# Reading an antibody interface with Toxin HicA

The target is Toxin HicA: MSRKPPVLKARELMAVLNKLGFRAIRQKGSHVFFQHGDGRSTLVPVHGGEDIGRGLLRQILREIQISPEDFTDLL

The starting antibody Fv, numbered sequentially along each chain: VH: EVQLVQSGAEVKKPGESLKISCKGSGYNFTYNLIGWVRQMPGKGLEWMGIIHPYDSDTRYSPSFQGQVTISADKSITTAYLQWSSLKASDTAMYYCARWNVFTGYDYWGQGTLVTVSS VL: DIVMTQTPLSSPVTLGQPASISCRSSQSLLDELGINYLSWLQQRPGQPPRLLIYDASTRASGVPDRFSGSGAGTDFTLKISRVEAEDVGVYYCMQDDIYPFTFGGGTKVEIK

This is the structural model for those sequences.
Amino acid sequence: MSRKPPVLKARELMAVLNKLGFRAIRQKGSHVFFQHGDGRSTLVPVHGGEDIGRGLLRQILREIQISPEDFTDLL
Amino acid sequence: EVQLVQSGAEVKKPGESLKISCKGSGYNFTYNLIGWVRQMPGKGLEWMGIIHPYDSDTRYSPSFQGQVTISADKSITTAYLQWSSLKASDTAMYYCARWNVFTGYDYWGQGTLVTVSS
Amino acid sequence: DIVMTQTPLSSPVTLGQPASISCRSSQSLLDELGINYLSWLQQRPGQPPRLLIYDASTRASGVPDRFSGSGAGTDFTLKISRVEAEDVGVYYCMQDDIYPFTFGGGTKVEIK
């Protein structure tokens, strides 16, 4: 039993990316590339587990230039 | 806007049961966690536990395990804290707070004062 | 369980002067990606707690820039560059790295 708080599921992250106008454009192995029409892009791992760690989530938010507060409001 | 609105103050006697509520609005209730925090008169903050409303996964501080029940009803975006048999030592202010993976406890309820006296 | 130790217990401060609050955790709060799972909360008299700082050093939305957080691992500091009357209250550090989440004992900031 994990003593760590839950992390975000890959499915939940991808749903918010879609709401922000990002679309999956290809998958290479265990990673899905998302791109926005304005050229922003990010990589979402989807293999094995469904969980996206807190540190990786912060990195993704920096890449797509959205604040944690704004991201959370879209969940 | 995100809001957490708690049920009103309670005056109870030892041995009585109690269930207090925390209603969330302005955000996706099921994807954010709700924690409960006790503050005894003049004292600091004590983490009681947390619930993930999506699947009702619930975790308790060892100090509160078996002493209270945390639950949620996602159909009305409400979390609950309940006692089956109150003690005078349960007299305190009780806060709910929304926890998320990015910012932690970013929104707090106004508090529910519970007074237990004979 | 992670023990959080705050000092001082009380910090009387002259209006307009700085205040500094220390928090120490019994084990590191730093993850492999460089995130410290340490928050600072403010509780004004008669009010619920309010998030000031998360990830040790990131100000929450709407928090004035006179509040700053620093530190890493086990040793963290909250600074108020120039204390104002509305800054009176109790400040808590908190870790949310692992369950049970734990608070420091609090530091009362007051105007002398």

Every structure and binding outcome here comes from computed models of the complex, and none is measured.

## The CDR3 loops and their neighbours

Would ordering heavy-chain Trp99→Tyr with light-chain Phe101→Val give a better binder than the starting sequence?

Prediction: No, a worse one. Both original rings rest against target Pro5, and Trp99 also meets target Arg54. Smaller side chains may cover that surface less well, but the variant cannot be placed reliably on the target. The start remains the parent sequence, meaning the best design so far, on which each variant is built.

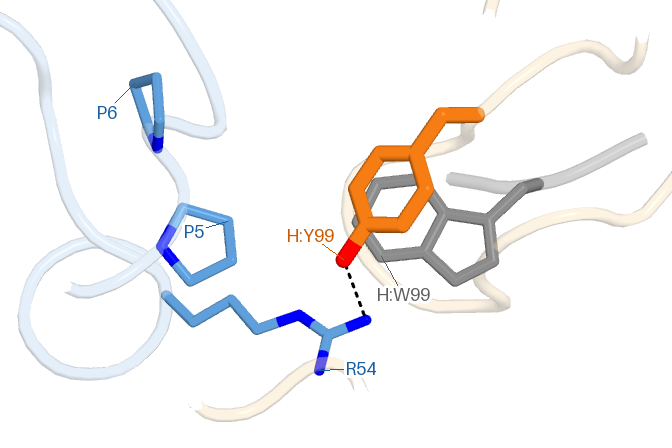
Heavy-chain Trp99→Tyr near target Pro5, Pro6 and Arg54, with the old side chain gray, the new one orange and target residues blue. In every panel, a dashed line is a polar contact in that particular model; the discussion ignores those that don't recur across predictions.

Claim: heavy-chain Trp99→Tyr with light-chain Tyr37→His improves on the parent sequence. Agree or disagree?

Prediction: Disagree; it binds worse. Trp99 and Tyr37 both lie against target Arg54, and broad aromatic faces generally suit arginine's flat, charged tip. Shrinking both could weaken that arrangement, though the model is too uncertain to show it. Since Trp99→Tyr again has a companion, its own cost is unknown.

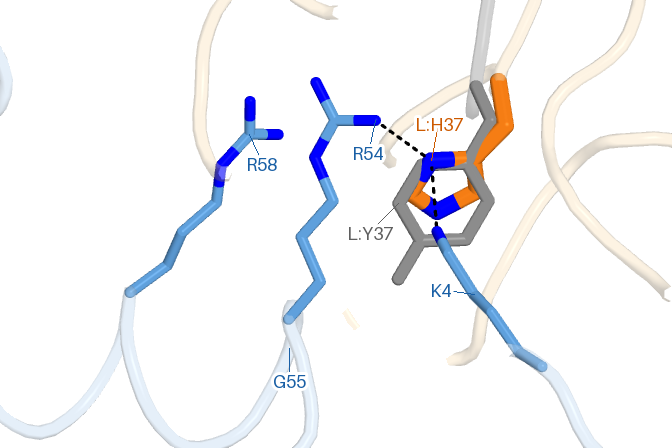
Light-chain Tyr37→His beside target Lys4, Arg54, Gly55 and Arg58.

## Around CDR1 and CDR2

If the parent sequence acquires heavy-chain Asn28→Val and Arg59→Trp, which way does binding move?

Prediction: Downward, most likely. Asn28 only grazes target Leu75, while Arg59 touches target Met1 and hydrogen-bonds to the backbone of target Ser2. A rigid tryptophan may be a poor substitute for that flexible donor, but there is no dependable structure to check.

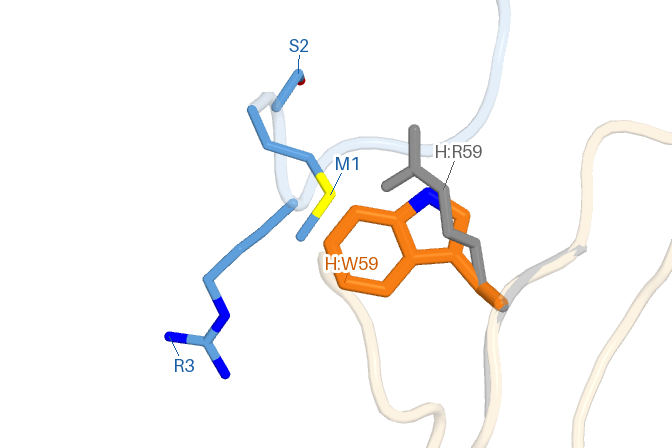
Heavy-chain Arg59→Trp, laid onto the earlier design's pose, with target Met1, Ser2 and Arg3.

How does heavy-chain Asn28→Leu alone compare with the parent sequence?

Prediction: It probably underperforms. Leucine replaces a polar amide with hydrocarbon at the edge of the interface. Asn28's faint contact with target Leu75 does not explain the drop, and the variant's placement is uncertain.

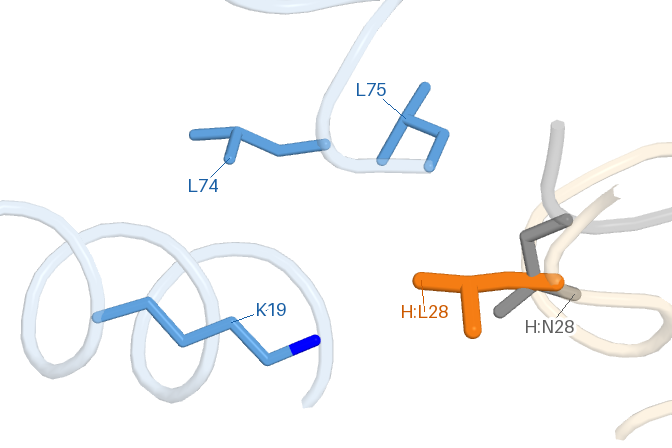
Heavy-chain Asn28→Leu near target Lys19, Leu74 and Leu75.

Where does a variant with heavy-chain His52→Tyr and light-chain Leu33→Tyr rank against the parent sequence?

Prediction: Above it. Tyr52 sits against target Pro6, as histidine does. Light-chain Leu33 reaches only target Gly55, whereas Tyr33 extends along the helix to Leu56 and Gln59 too. Nearby, heavy-chain Val101 gains contact with target Leu57 and loses its backbone hydrogen bond to target Arg54. Wider coverage of the helix is a plausible reason for the gain, though neither mutation is isolated. Both enter the parent sequence.

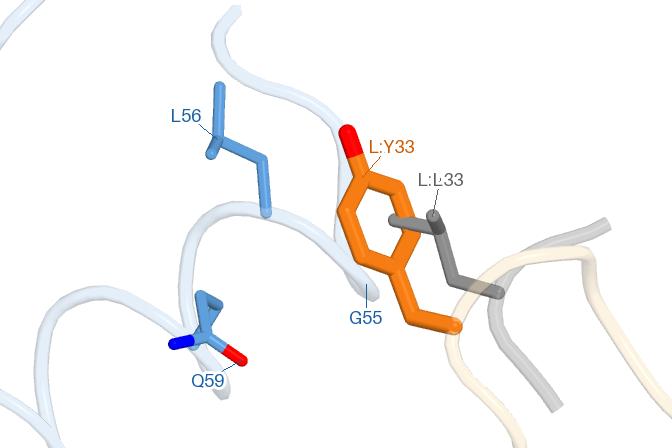
Light-chain Leu33→Tyr with target Gly55, Leu56 and Gln59.

## Across the CDR3 and CDR1 loops

Would heavy-chain Arg98→Gln with Asn100→Tyr hurt the antibody's grip?

Prediction: Yes, it would weaken binding greatly. Arg98 brushes target Thr72, and Gln98 makes no lasting contact. Asn100's hydrogen bond to that threonine gives way to simple packing by tyrosine. Other contacts shift too, with heavy-chain Val101 trading a backbone hydrogen bond to target Arg58 for one to target Arg54. The pair may disturb the shape of the heavy-chain CDR3 loop.

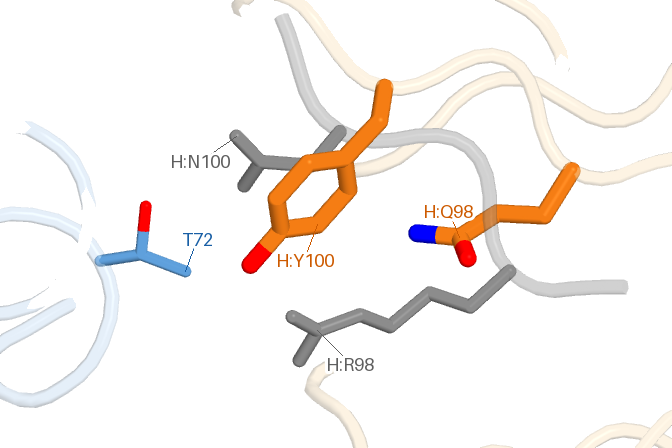
Heavy-chain Asn100→Tyr and Arg98→Gln with target Thr72.

Would ordering light-chain Asp96→Val with Tyr99→Met give a better binder than the parent sequence?

Prediction: No, a worse one. Val96 keeps the backbone hydrogen bond to target Arg54 but cannot form aspartate's salt bridge. Met99 preserves the backbone pairing with target Arg3, while its packing shifts from target Lys4 toward Pro6. Light-chain Asp97 takes up a bridge to Arg54, but heavy-chain Trp99 loses touch with that arginine, so the compensation appears incomplete.

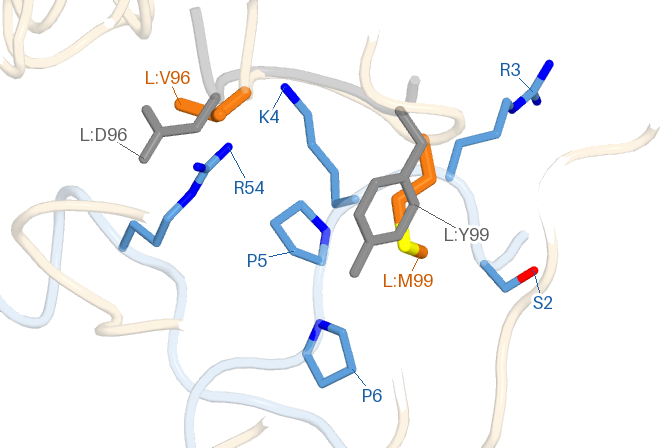
Light-chain Tyr99→Met and Asp96→Val with target Ser2 through Pro6 and Arg54.

Claim: light-chain Tyr33→Leu with Phe101→His beats the parent sequence. Agree or disagree?

Prediction: Disagree; it binds far worse. This removes the ring spanning target Gly55, Leu56 and Gln59, and substitutes a more polar ring for the phenylalanine against target Pro5. Weakening separate patches at once could explain the large drop, although no trustworthy binding arrangement emerges.

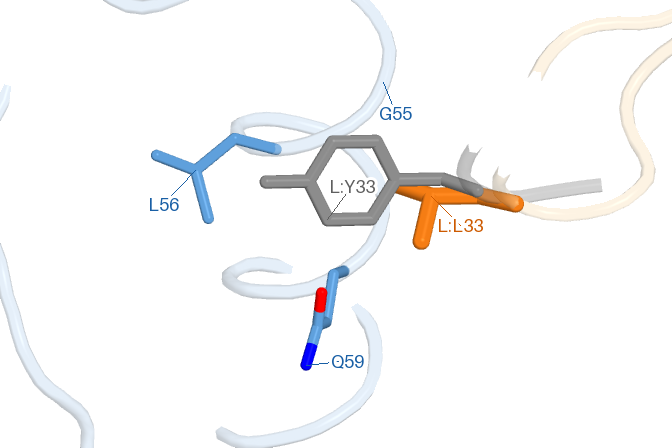
Light-chain Tyr33→Leu beside target Gly55, Leu56 and Gln59.

Suppose the parent sequence takes on heavy-chain Asn28→Trp: where does binding go?

Prediction: Most likely down. In the current parent, Asn28 rests on target Leu75 and hydrogen-bonds to its backbone through the side chain. Trp28 keeps the packing but bonds through its own backbone instead. Together with the leucine result, this suggests that a small polar residue suits the target's C-terminal end.

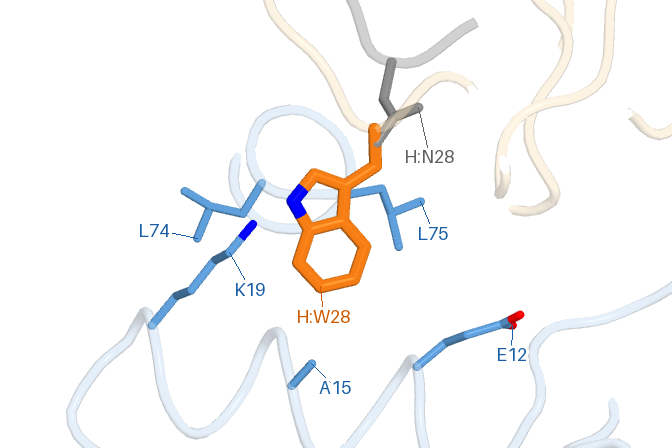
Heavy-chain Asn28→Trp among target Glu12, Ala15, Lys19, Leu74 and Leu75.

How does a variant with heavy-chain Leu33→Val and light-chain Asp97→Val fare?

Prediction: It probably falls short of the parent sequence. The shorter Val33 no longer holds contact with target Pro6. Val97 gives up aspartate's salt bridge to target Lys4 and merely skims the surface. Lost reach and lost charge pairing may both contribute.

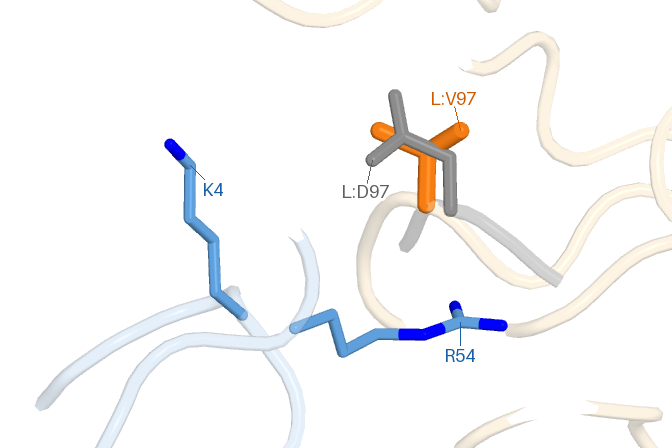
Light-chain Asp97→Val near target Lys4 and Arg54.

How should heavy-chain Asn100→Ser with light-chain Tyr37→Trp be ranked against the parent sequence?

Prediction: Below it. Ser100 loses asparagine's hydrogen bond to target Thr72. Trp37 still meets target Arg54 and adds target Arg58, but lacks the hydroxyl that bonds Tyr37 to the backbone of target Gly55. The extra ring surface apparently does not make up for the missing polar contacts.

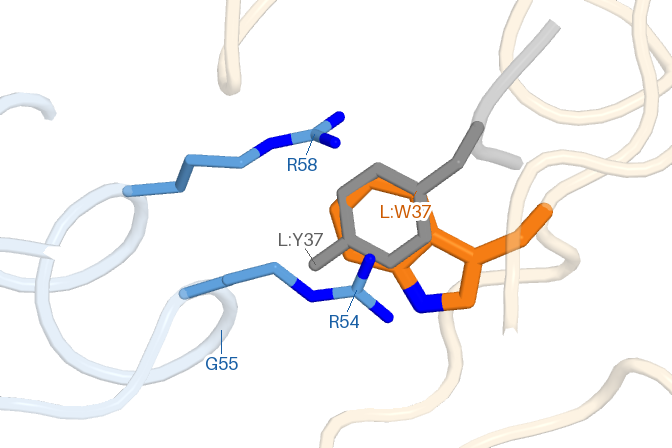
Light-chain Tyr37→Trp with target Arg54, Gly55 and Arg58.

## The target's charged patches

Would light-chain Ser61→Arg with Ile98→Glu loosen the antibody's hold?

Prediction: No, it would improve it. Ser61 scarcely reaches target Glu69. Arg61 packs and hydrogen-bonds there, and forms salt bridges with target Asp70 and Asp73. Heavy-chain Thr103 and light-chain Tyr54 also come to rest on that glutamate. Glu98, like isoleucine, lies against target Arg3 and Lys4, but brings a negative charge to this basic stretch. Either charge match could help, and both mutations are carried forward.

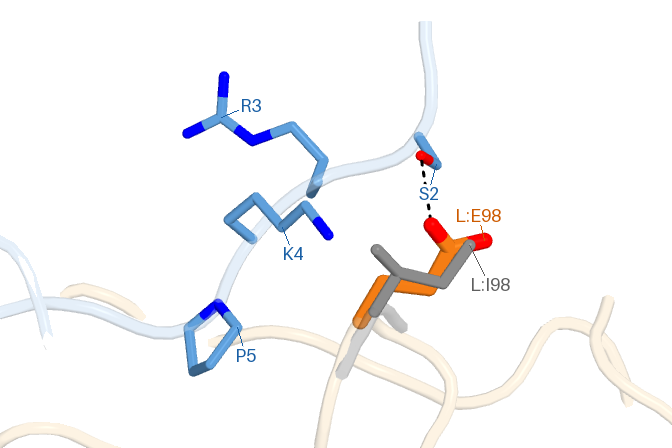
Light-chain Ile98→Glu beside target Ser2, Arg3, Lys4 and Pro5.

Would ordering light-chain Asp97→Glu with Phe101→Tyr yield a better binder than this new parent sequence?

Prediction: No, a weaker one. Glu97 retains the salt bridge to target Lys4, and Tyr101 stays against target Pro5. Light-chain Tyr37 loses its hydrogen bond to the backbone of target Gly55, hinting at a small rearrangement, but contacts at the mutated positions do not explain the result.

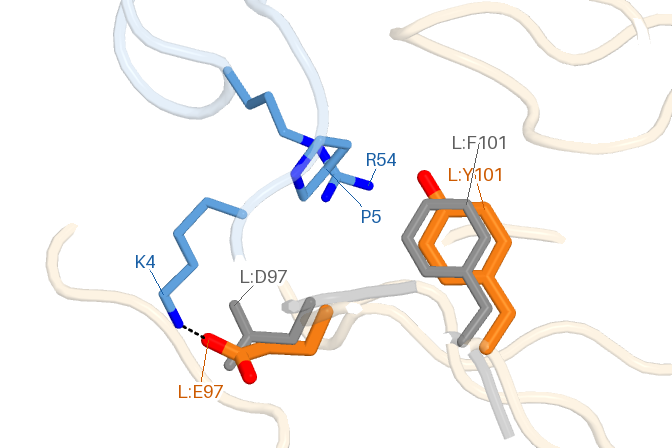
Light-chain Asp97→Glu and Phe101→Tyr with target Lys4, Pro5 and Arg54.

Claim: heavy-chain Thr103→Arg makes a better binder than the parent sequence. Agree or disagree?

Prediction: Disagree; it binds less well. Arginine turns threonine's packing against target Glu69 into a salt bridge. However, heavy-chain Asn100 lets go of target Thr72, and heavy-chain Val101 leaves target Leu57. These losses within the loop may outweigh both the bridge and the contacts gained farther away.

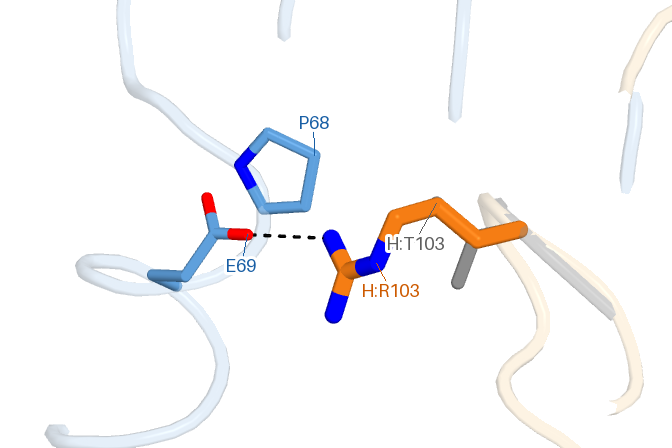
Heavy-chain Thr103→Arg near target Pro68 and Glu69, with the old binder laid onto the new pose.

If heavy-chain Arg59→Lys and light-chain Arg61→Leu enter the parent sequence, which direction does binding take?

Prediction: Probably downward. Heavy-chain position 59 makes only glancing contact either way, with target Arg3 before and Ser2 after. Leu61 loses arginine's whole network with target Glu69, Asp70 and Asp73, and neighbouring packing thins. Leucine may be ill suited to this acidic patch, but the lysine could also contribute.

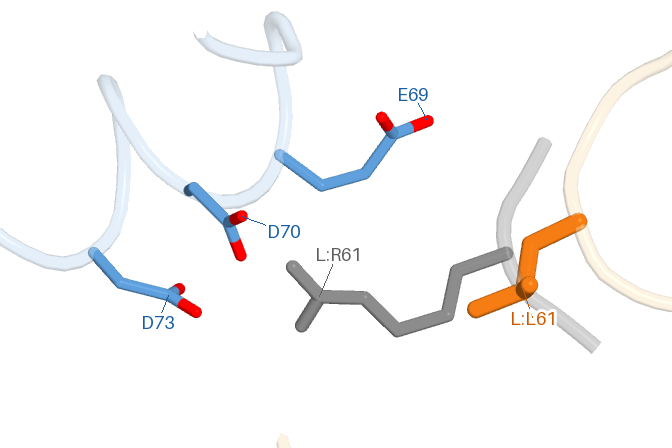
Light-chain Arg61→Leu with target Glu69, Asp70 and Asp73.

How does light-chain Thr58→Asn with Arg61→Ser compare with the parent sequence?

Prediction: It probably matches it. Neither residue at light-chain position 58 engages the target steadily. Ser61 gives up the bridges to target Asp70 and Asp73 and only grazes target Glu69, so Arg61's network seems less important than it looks. This points toward light-chain Glu98 as a source of the earlier gain, though Asn58 could be compensating indirectly. The parent keeps Thr58 and Arg61.

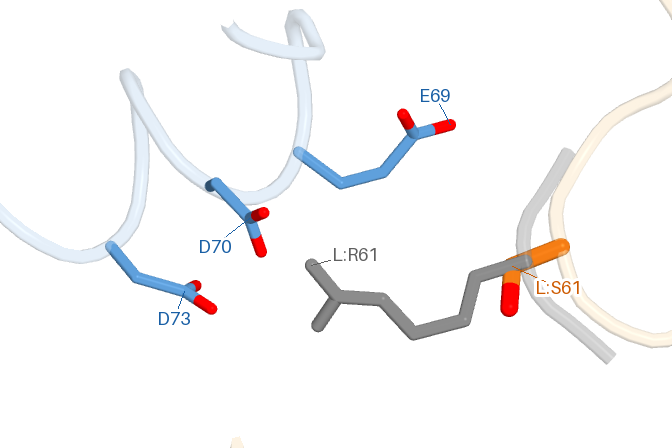
Light-chain Arg61→Ser near target Glu69, Asp70 and Asp73.

Where does the heavy-chain Tyr31→Arg variant stand against the parent sequence?

Prediction: Above it. Tyrosine leans on target Glu12, and arginine preserves that contact while adding a salt bridge. Heavy-chain Asn100 loses its hydrogen bond to target Thr72 but stays against it. As the only mutation, Arg31 earns the credit, probably through charge pairing, and it is kept.

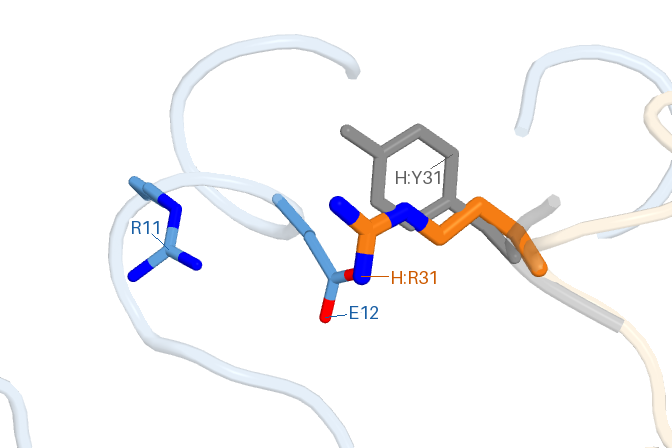
Heavy-chain Tyr31→Arg beside target Arg11 and Glu12.

## The whole interface

The best design combines heavy-chain Tyr31→Arg and His52→Tyr with light-chain Leu33→Tyr, Ser61→Arg and Ile98→Glu. It is predicted to bind far better than the start, with moderate confidence in the modelled interface.

Its sequence is: VH: EVQLVQSGAEVKKPGESLKISCKGSGYNFTRNLIGWVRQMPGKGLEWMGIIYPYDSDTRYSPSFQGQVTISADKSITTAYLQWSSLKASDTAMYYCARWNVFTGYDYWGQGTLVTVSS VL: DIVMTQTPLSSPVTLGQPASISCRSSQSLLDEYGINYLSWLQQRPGQPPRLLIYDASTRARGVPDRFSGSGAGTDFTLKISRVEAEDVGVYYCMQDDEYPFTFGGGTKVEIK

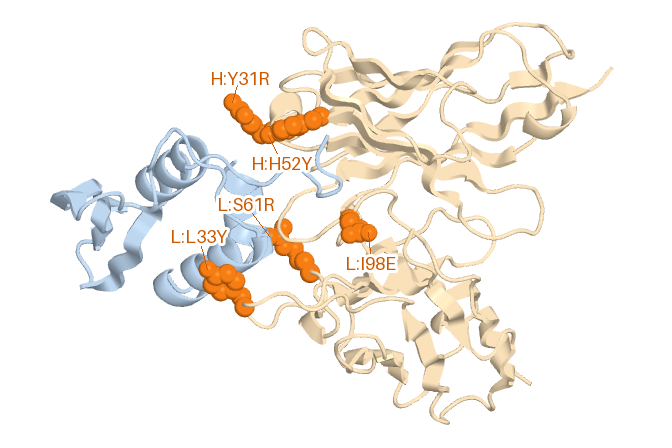
The whole final complex, with the target pale blue, the binder pale orange and side chains that differ from the start as orange spheres.

Along the target's N-terminal loop, the predictions favor acids beside the basic residues and rings or hydrocarbon beside the prolines. In the final model, light-chain Asp97 pairs with target Lys4, and light-chain Glu98 with target Arg3. Heavy-chain Trp99 and light-chain Tyr99 and Phe101 cover target Pro5, while heavy-chain Leu33 and Tyr52 meet target Pro6.

Around target Arg54 and Arg58, they favor a similar mix. Light-chain Asp96 and Asp55 supply the respective salt bridges, and light-chain Tyr33 and Tyr37 line the helix. Heavy-chain Val101 and Phe102, never varied here, add hydrophobic packing, with the phenylalanine against target Leu57, Leu61, Pro68 and Phe71.

At the edges, they favor heavy-chain Arg31 opposite target Glu12, and the small amides of heavy-chain Asn28 and Asn100 near target Leu75 and Thr72. Light-chain position 61 appears to accept arginine or serine.

The predictions argue against shrinking the central aromatics, replacing the light-chain CDR3 aspartates with valine, or putting a hydrophobic residue at heavy-chain position 28, although much of that evidence comes from paired mutations. They also disfavor arginine at heavy-chain position 103, where a new salt bridge comes at the expense of neighbouring packing.